The target is an aminotransferase class I/class II large domain-containing protein from Pseudomonadota, possibly a single domain of it. The binder is a 120-residue nanobody, numbered sequentially along its chain rather than by an antibody scheme.

Target sequence: MKALELVREQPERRRRIFKNTIYFRKQMKSLGFNILGDDHPITPVMLGDANVAQRMSKELLNNGIYAVGFSFPVVPKGMARIRLQINSEHTVEELDKAIKIFKKVGTNLKVI

Starting nanobody: QVQLQESGGGLVQAGGSLRLSCAASGSTSLIRQTGWYRQAPGKEREQVAGITSGGSTEYADSVKGRFTISRDNDTVYLQMNSLKPEDTAVYYCAALALLSPSSFLARRYWGQGTQVTVSS

Co-folded model of the target and the binder:
Amino acid sequence: MKALELVREQPERRRRIFKNTIYFRKQMKSLGFNILGDDHPITPVMLGDANVAQRMSKELLNNGIYAVGFSFPVVPKGMARIRLQINSEHTVEELDKAIKIFKKVGTNLKVI
Amino acid sequence: QVQLQESGGGLVQAGGSLRLSCAASGSTSLIRQTGWYRQAPGKEREQVAGITSGGSTEYADSVKGRFTISRDNDTVYLQMNSLKPEDTAVYYCAALALLSPSSFLARRYWGQGTQVTVSS
């Protein structure tokens, strides 16, 4: 049912998006990040506190990841997060680089 | 594919002022942060100022109140006032640019540097 819709327009691109998303989500969860949802390419890294989300966004940028923090009123109070969109052009090498940066920043900020 | 060209360096007496410029070309719409760094002889390169695409600025403690970073389109400026001999260094512009419009990954690009020498 769902696989046929994913194949409809650009089947190889959609396959790569799915593979990259599952890989990224799995690796991030294994580091201890709270990742909301199952397999959607938009990957919310839940942080809770608005100040933590702002600090994390700044440190990620300084380390080569552009990720904007979302907090109240854009999302409910106490549900601040960073959203990442995985795409078909991400290589495993690039995803691994991002995961290493998340580990470094997350550890330094004691998110994980 | 971002290229950066610094200008405005030179020799100045202590207490004087200089204005550095950093002109960006190429895929400039992908830039999310531009900063100024400096490296004195025998020292590590350090960030002195930064500005985001949204306009937020930050400064090293050693230059707060004396240096001002600003942006006009694809050119970023560093106004340096009340210069001290300790500010003598090669100054580098650096830009953090996304790998693509939809990517969250970024790469840092560097200019070739401009010499600032502050004499007593």
């Amino acid at each position: 049912m769902k696989a046929l819709e994913l194949v409809r327009e650009q089947p190889e691109r959609r396959r790569r998006i799915f593979k990259n998303t599952i890989y990224f989500r799995k690796q991030m969860k294994s580091l201890g990040f709270n990742i909301l949802g199952d397999d959607h390419p938009i990957t919310p890294v839940m942080l809770g506190d608005a100040n933590v989300a702002q600090r994390m966004s700044k440190e990620l940028l300084n380390n080569g990841i552009y990720a904007v923090g979302f907090s109240f009123p854009v999302v409910p109070k106490g549900m601040a997060r960073i959203r990442l969109q995985i795409n078909s052009e991400h290589t495993v090498e690039e995803l691994d680089k991002a995961i290493k940066i998340f580990k470094k920043v997350g550890t330094n900020l004691k998110v994980i | 594919q971002v290229q950066l060209q610094e200008s405005g360096g030179g020799l100045v007496q202590a207490g004087g002022s200089l204005r550095l410029s950093c002109a960006a070309s190429g895929s400039t719409s992908l830039i999310r942060q531009t900063g100024w760094y400096r490296q004195a002889p025998g020292k590590e390169r350090e960030q002195v100022a930064g500005i985001t695409s949204g306009g937020s600025t930050e400064y090293a403690d050693s230059v707060k109140g004396r240096f001002t970073i600003s942006r006009d389109n694809d050119t970023v400026y560093l106004q340096m006032n009340s210069l001290k001999p300790e500010d003598t260094a090669v100054y580098y512009c650096a830009a953090l640019a996304l790998l693509s419009p939809s990517s969250f990954l970024a790469r840092r690009y560097w200019g070739q540097g401009t010499q600032v020498t502050v004499s007593s």

The target's site includes a helix bearing Lys58, Leu61 and Asn62, the loop from Gly64 to Tyr66, a strand and loop running from Leu84 to His90, and a helix bearing Glu94 and Ala98. The nanobody meets it mainly through CDR3. All structures and outcomes here are predictions from a structural model, unverified by experiment.

## Round 1: positions 32 and 33

The CDR1 changes p.Arg32Met and p.Gln33Val are expected to reduce affinity. In the starting design, Arg32 rests against the target's Tyr66 and Gln33 against its Leu61. With hydrophobic replacements, the complex cannot be modelled reliably, so contacts offer no explanation. The starting design remains the running best.

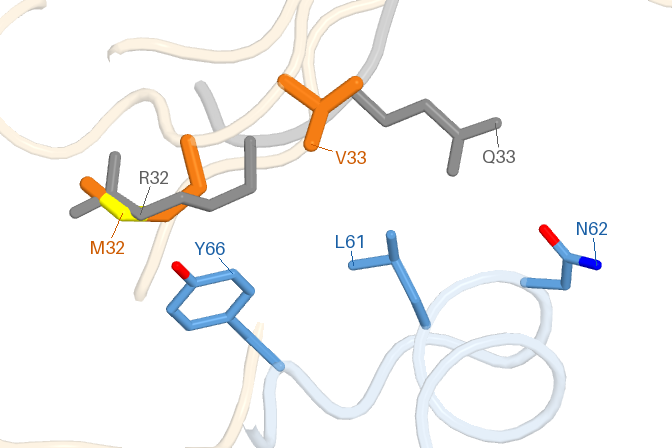
The changes p.Arg32Met and p.Gln33Val near target Leu61, Asn62 and Tyr66, with old side chains gray, new ones orange and target residues blue. Here and below, any dashes link polar atoms that lie close in one sampled model; the text follows the consensus of the predictions, so the two can differ.

## Round 2: positions 54 and 96

Combining p.Gly54Asp in CDR2 with p.Leu96Tyr in CDR3 is expected to enhance affinity greatly. Tyr96 preserves leucine's contact with target Leu61 and adds a hydrogen bond to Asn62, although binder Phe104 loses touch with target Ile86. Position 54 makes no lasting contact before or after. Tyrosine, with its ring and polar tip, is the likelier contributor, but its effect is not isolated. Both changes carry forward.

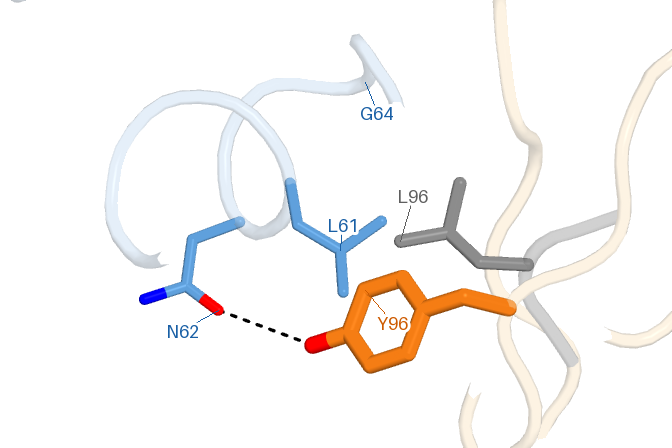
The change p.Leu96Tyr beside target Leu61, Asn62 and Gly64.

## Round 3: positions 104 and 106

In CDR3, p.Phe104Trp and p.Ala106Thr are together expected to enhance affinity. Like phenylalanine, Trp104 pairs its backbone with target Tyr66 and touches Leu84, His90 and Ala98. It also reaches Phe24, Gln85, Ile86 and Leu95 and hydrogen-bonds to the Gln85 backbone, suggesting that the larger ring fills a mostly hydrophobic pocket better.

Thr106 keeps alanine's backbone bond to target Gly64, adds another hydrogen bond there and touches Tyr66. Binder Tyr96 loses its bond to Asn62. Both changes join the running best.

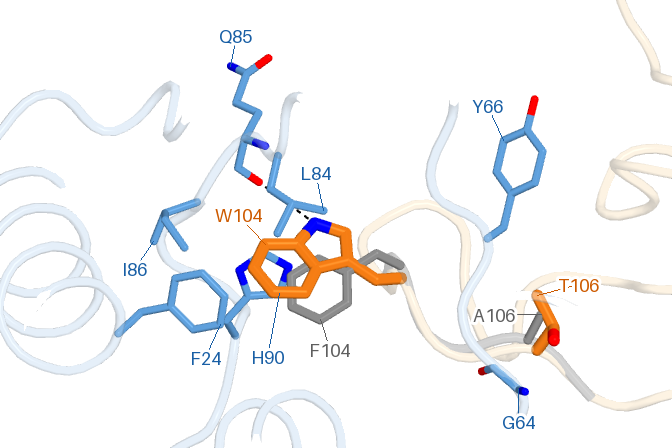
The changes p.Phe104Trp and p.Ala106Thr among target Phe24, Gly64, Tyr66, Leu84, Gln85 and His90.

## Round 4: positions 103 and 105

The CDR3 pair p.Ser103Asp and p.Leu105Ile is expected to reduce affinity sharply. Ser103 hydrogen-bonds to target Glu94, whereas Asp103 bonds to Asn87 and His90, perhaps repelled by the glutamate. Ile105 stays against Glu94 but trades Lys97 for His90 and Ala98. The nanobody shifts, gaining a salt bridge from its Arg107 to Glu94 but losing contacts made by its Tyr96 and Ser102. Neither change is kept.

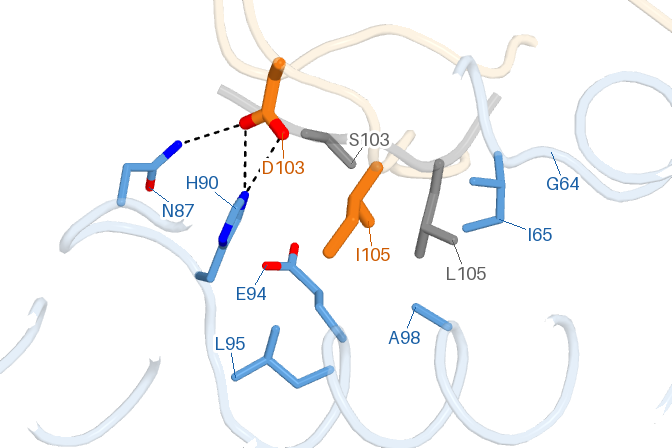
The changes p.Ser103Asp and p.Leu105Ile near target Asn87, His90, Glu94 and Ala98.

## Round 5: positions 98 and 103

A large drop in affinity is expected from p.Leu98Tyr with p.Ser103Gln. In CDR3, Tyr98 lies against target Tyr66 just as leucine does. Gln103 gives up serine's bond to Glu94 and finds no stable partner, possibly because it is too long. The running best stands.

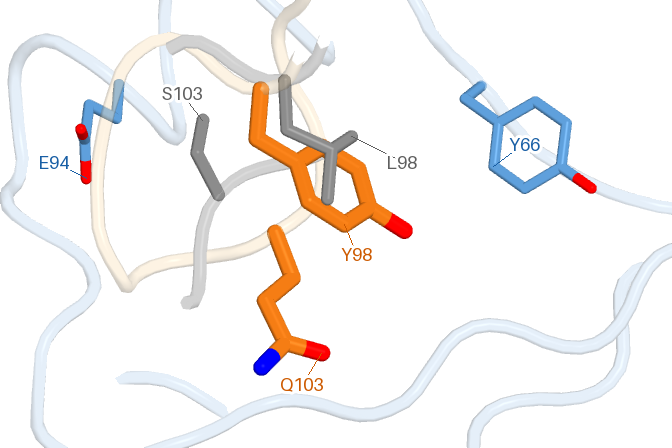
The changes p.Leu98Tyr and p.Ser103Gln with target Tyr66 and Glu94.

## Round 6: positions 96 and 104

Introducing p.Tyr96Trp and p.Trp104Thr is expected to reduce affinity severely. No dependable binding arrangement emerges, so the new contacts are unknown. Threonine is probably too small for the pocket Trp104 fills, though a bulkier ring beside target Leu61 could also interfere. Both changes are dropped.

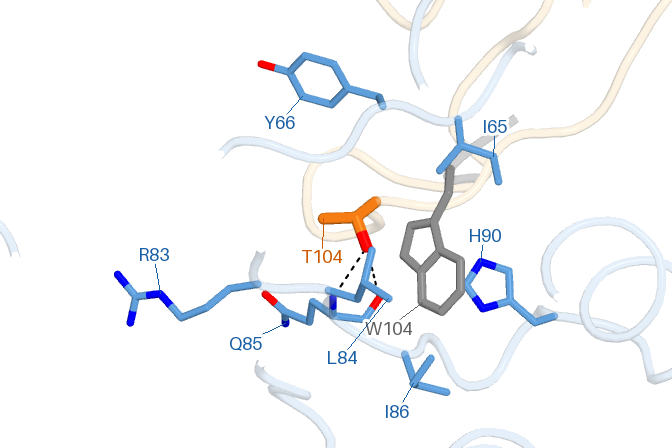
The change p.Trp104Thr near target Tyr66, Leu84, Gln85, Ile86 and His90.

## Round 7: positions 104 and 106

With p.Trp104Phe and p.Thr106Leu, affinity is expected to fall steeply. Phe104 loses target Phe24, Leu95 and Gln85, including the hydrogen bond. Leu106 touches Leu61 and Gly64 through Tyr66 but keeps only its backbone bond to Gly64. Binder Tyr96, Ser102 and Ser103 also lose contacts. A salt bridge from binder Glu58 to target Lys58 apparently cannot compensate, and the pair is discarded.

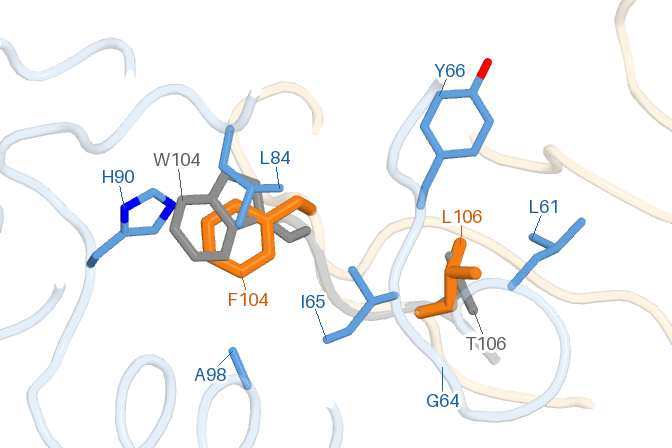
The changes p.Trp104Phe and p.Thr106Leu among target Leu61, Gly64, Tyr66, Leu84 and His90.

## Round 8: positions 103 and 105

Pairing p.Ser103Asp with p.Leu105Asn is expected to reduce affinity greatly. Aspartate again bonds to target His90 instead of Glu94. The polar Asn105 only grazes Gly64 and Glu94, giving up leucine's packing against the helix. Despite small gains elsewhere, binder Ser102 loses its hold on Asn87, Glu89 and His90, a plausible cost. The running best is unchanged.

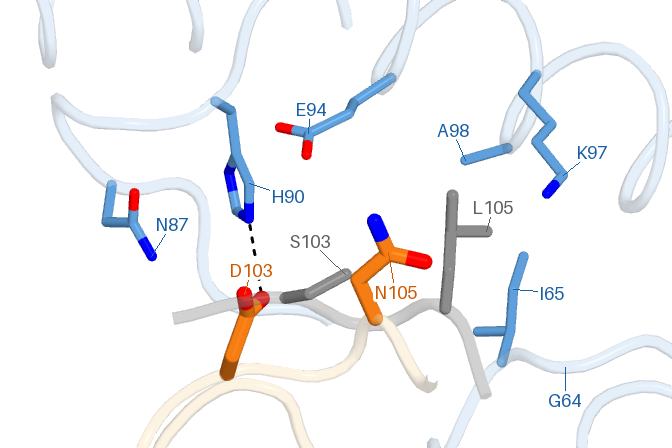
The changes p.Ser103Asp and p.Leu105Asn near target His90, Glu94 and Lys97.

## Round 9: positions 96 and 98

The changes p.Tyr96Pro and p.Leu98Tyr are expected to reduce affinity substantially. The two positions still touch target Leu61 and Tyr66, respectively, and binder Glu58 gains a salt bridge to Lys58, so the contacts do not explain the result. Proline may strain the base of CDR3. Neither change is retained.

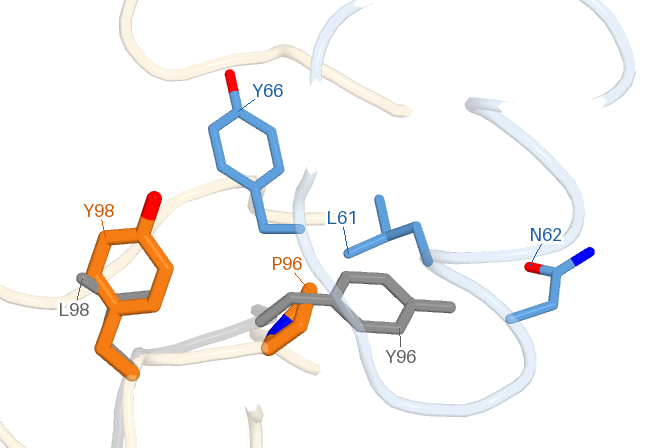
The changes p.Tyr96Pro and p.Leu98Tyr beside target Leu61, Asn62 and Tyr66.

## Round 10: positions 98 and 102

Lower affinity is expected from p.Leu98Tyr with p.Ser102Gly. Tyr98 again matches leucine's contact with target Tyr66. Gly102 preserves the backbone bonds to Asn87 and His90 but loses serine's contact with Glu89, and may loosen CDR3. The running best keeps leucine and serine.

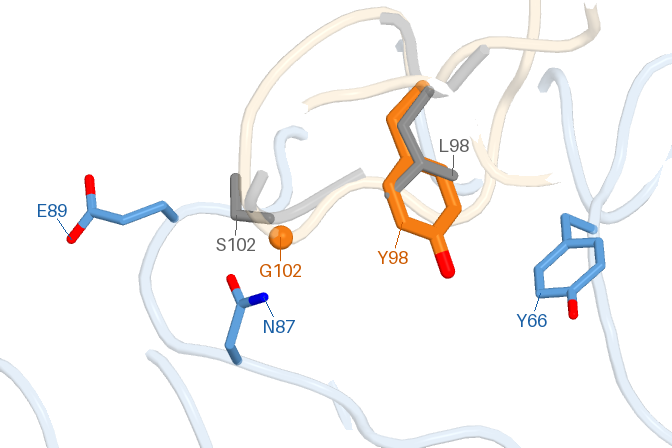
The changes p.Leu98Tyr and p.Ser102Gly with target Tyr66, Asn87 and Glu89.

## Round 11: positions 53 and 106

Together, p.Ser53His and p.Thr106Val are expected to enhance affinity. In CDR2, His53 settles against target Tyr66, which serine only brushes. Valine resembles threonine with a methyl replacing the hydroxyl. It loses the extra bond to Gly64 but keeps the backbone pairing and nestles against Gly64, Ile65 and Tyr66. Closer packing around this loop may explain the gain, and both changes carry forward.

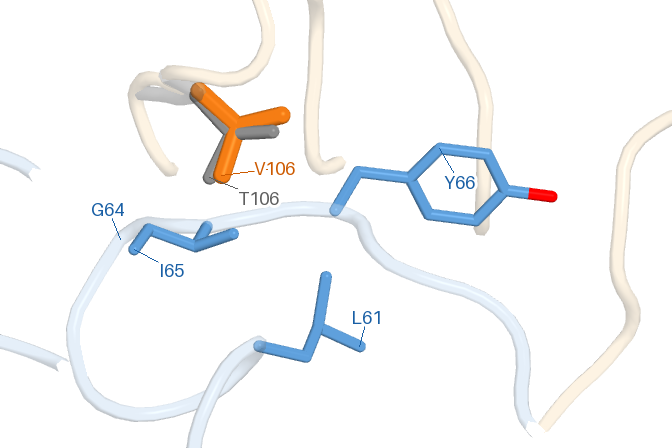
The change p.Thr106Val beside target Leu61, Gly64, Ile65 and Tyr66.

## Round 12: positions 96 and 104

Restoring the starting residues through p.Tyr96Leu and p.Trp104Phe is expected to reduce affinity markedly. Leu96 still touches target Leu61, but Phe104 again lacks tryptophan's contacts with Phe24, Gln85 and Leu95, the likelier cost. Target Lys58 also exchanges a hydrogen bond with binder Gln47 for a salt bridge with Glu58. The running best stays.

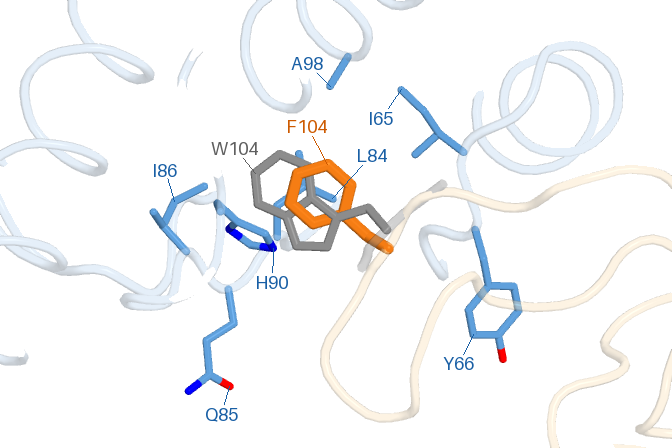
The change p.Trp104Phe among target Tyr66, Leu84, Gln85, Ile86 and His90.

## Round 13: positions 32 and 103

The pair p.Arg32Phe and p.Ser103His is expected to reduce affinity greatly. Phe32 keeps target Tyr66 and adds Leu61. His103 presses against His90 and Glu94, which serine now only skims, and hydrogen-bonds to Glu94. However, binder Gln33, His53 and Ser102 lose contacts, suggesting that the new rings displace their neighbours. Neither is adopted.

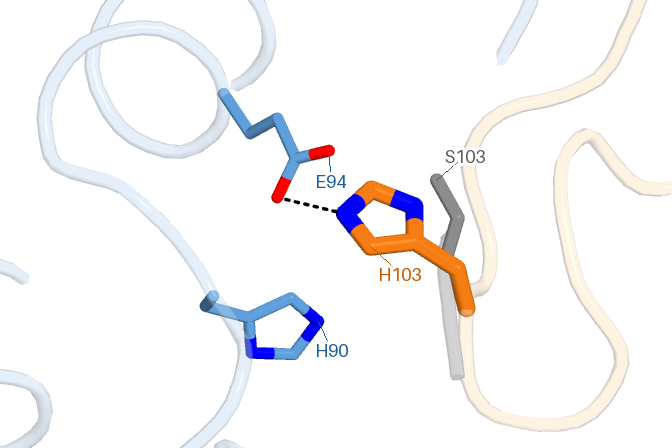
The change p.Ser103His beside target His90 and Glu94.

## Round 14: positions 102 and 104

Affinity is expected to drop sharply with p.Ser102His and p.Trp104Glu. His102 keeps target Asn87 and Glu89 but loses the backbone bond to His90. Glu104 retains the pairing with Tyr66 and bonds to His90, yet all of tryptophan's packing disappears. A carboxylate probably suits this hydrophobic pocket poorly. Both changes are set aside.

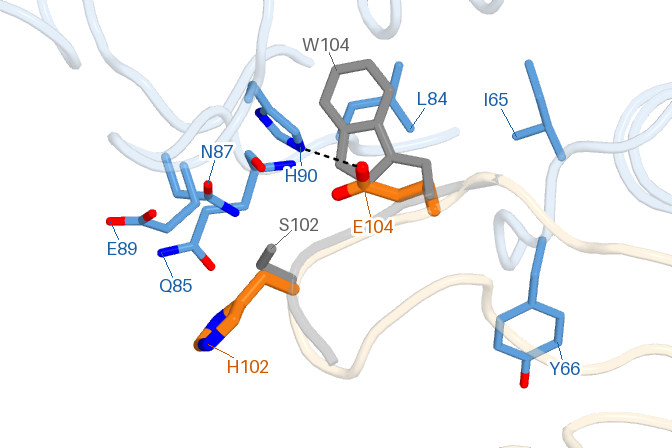
The changes p.Ser102His and p.Trp104Glu near target Tyr66, Leu84, Asn87, Glu89 and His90.

## Round 15: positions 53 and 98

With p.His53Tyr and p.Leu98Ser, affinity is expected to stay about the same. Tyr53 takes over histidine's contact with target Tyr66, suggesting that either ring serves. Leu98 now only grazes Tyr66, so little seems lost when serine makes no lasting contact. The running best is retained.

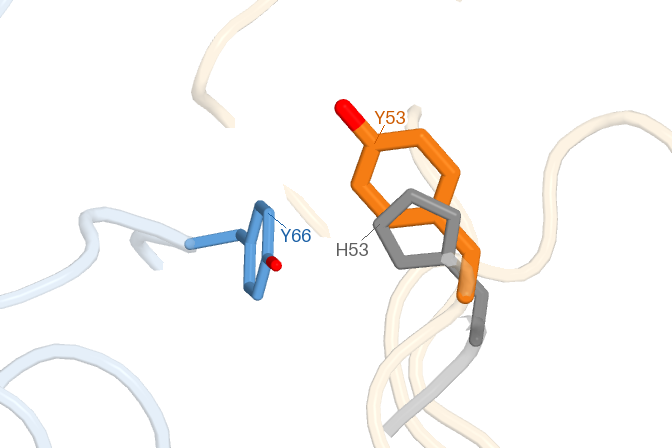
The change p.His53Tyr beside target Tyr66.

## Round 16: positions 103 and 104

Combining p.Ser103Thr with p.Trp104Phe is expected to reduce affinity. Threonine, like serine, only brushes target His90 and Glu94. Phe104 loses Phe24, Gln85, Ile86 and Leu95, while binder His53 and Leu105 lose Tyr66 and Lys97, respectively. A less completely filled pocket is the likely cause, and neither change is kept.

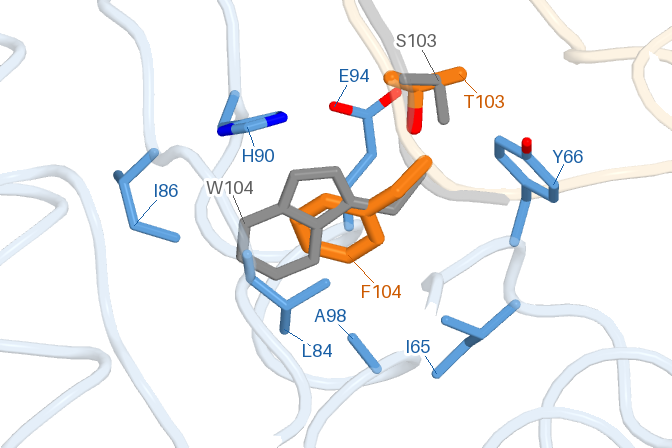
The changes p.Ser103Thr and p.Trp104Phe among target Tyr66, Leu84, Ile86, His90 and Glu94.

## The resulting design

The best design overall comes from round 11 and carries p.Ser53His, p.Gly54Asp, p.Leu96Tyr, p.Phe104Trp and p.Ala106Val. Its interface is modelled with confidence, and its affinity is expected to be far higher than the starting nanobody's.

Final nanobody: QVQLQESGGGLVQAGGSLRLSCAASGSTSLIRQTGWYRQAPGKEREQVAGITHDGSTEYADSVKGRFTISRDNDTVYLQMNSLKPEDTAVYYCAAYALLSPSSWLVRRYWGQGTQVTVSS

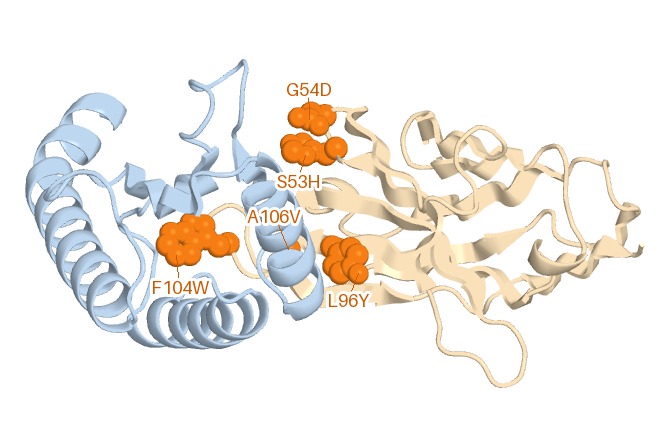
The whole final complex, with the target pale blue, the binder pale orange and side chains that differ from the start as orange spheres.

## What the predictions favor

Changes always come in pairs, so individual preferences are inferences. The clearest is for tryptophan at binder position 104, filling the target pocket lined by Phe24, Leu84, Ile86, His90, Leu95 and Ala98 and bonding to the Gln85 backbone. Every design that replaces it, whether with phenylalanine, threonine or glutamate, has lower predicted affinity.

Backbone bonds from binder positions 102, 104 and 106 hold CDR3 against the target. Around them, the predictions favor small serines at 102 and 103, leucine at 105 against target Lys97, and a compact valine at 106. They also favor Tyr96 and Gln33 against target Leu61, and Arg32 plus a histidine or tyrosine at 53 against target Tyr66. Binder Gln47 adds a framework bond to target Lys58, while Asp54 has no evident contact role.

The predictions argue against larger or acidic residues at 103, tyrosine at 98, proline at 96 and hydrophobic replacements at 32 and 33. New contacts are a poor guide when they come at the expense of the pocket or of neighbouring interactions.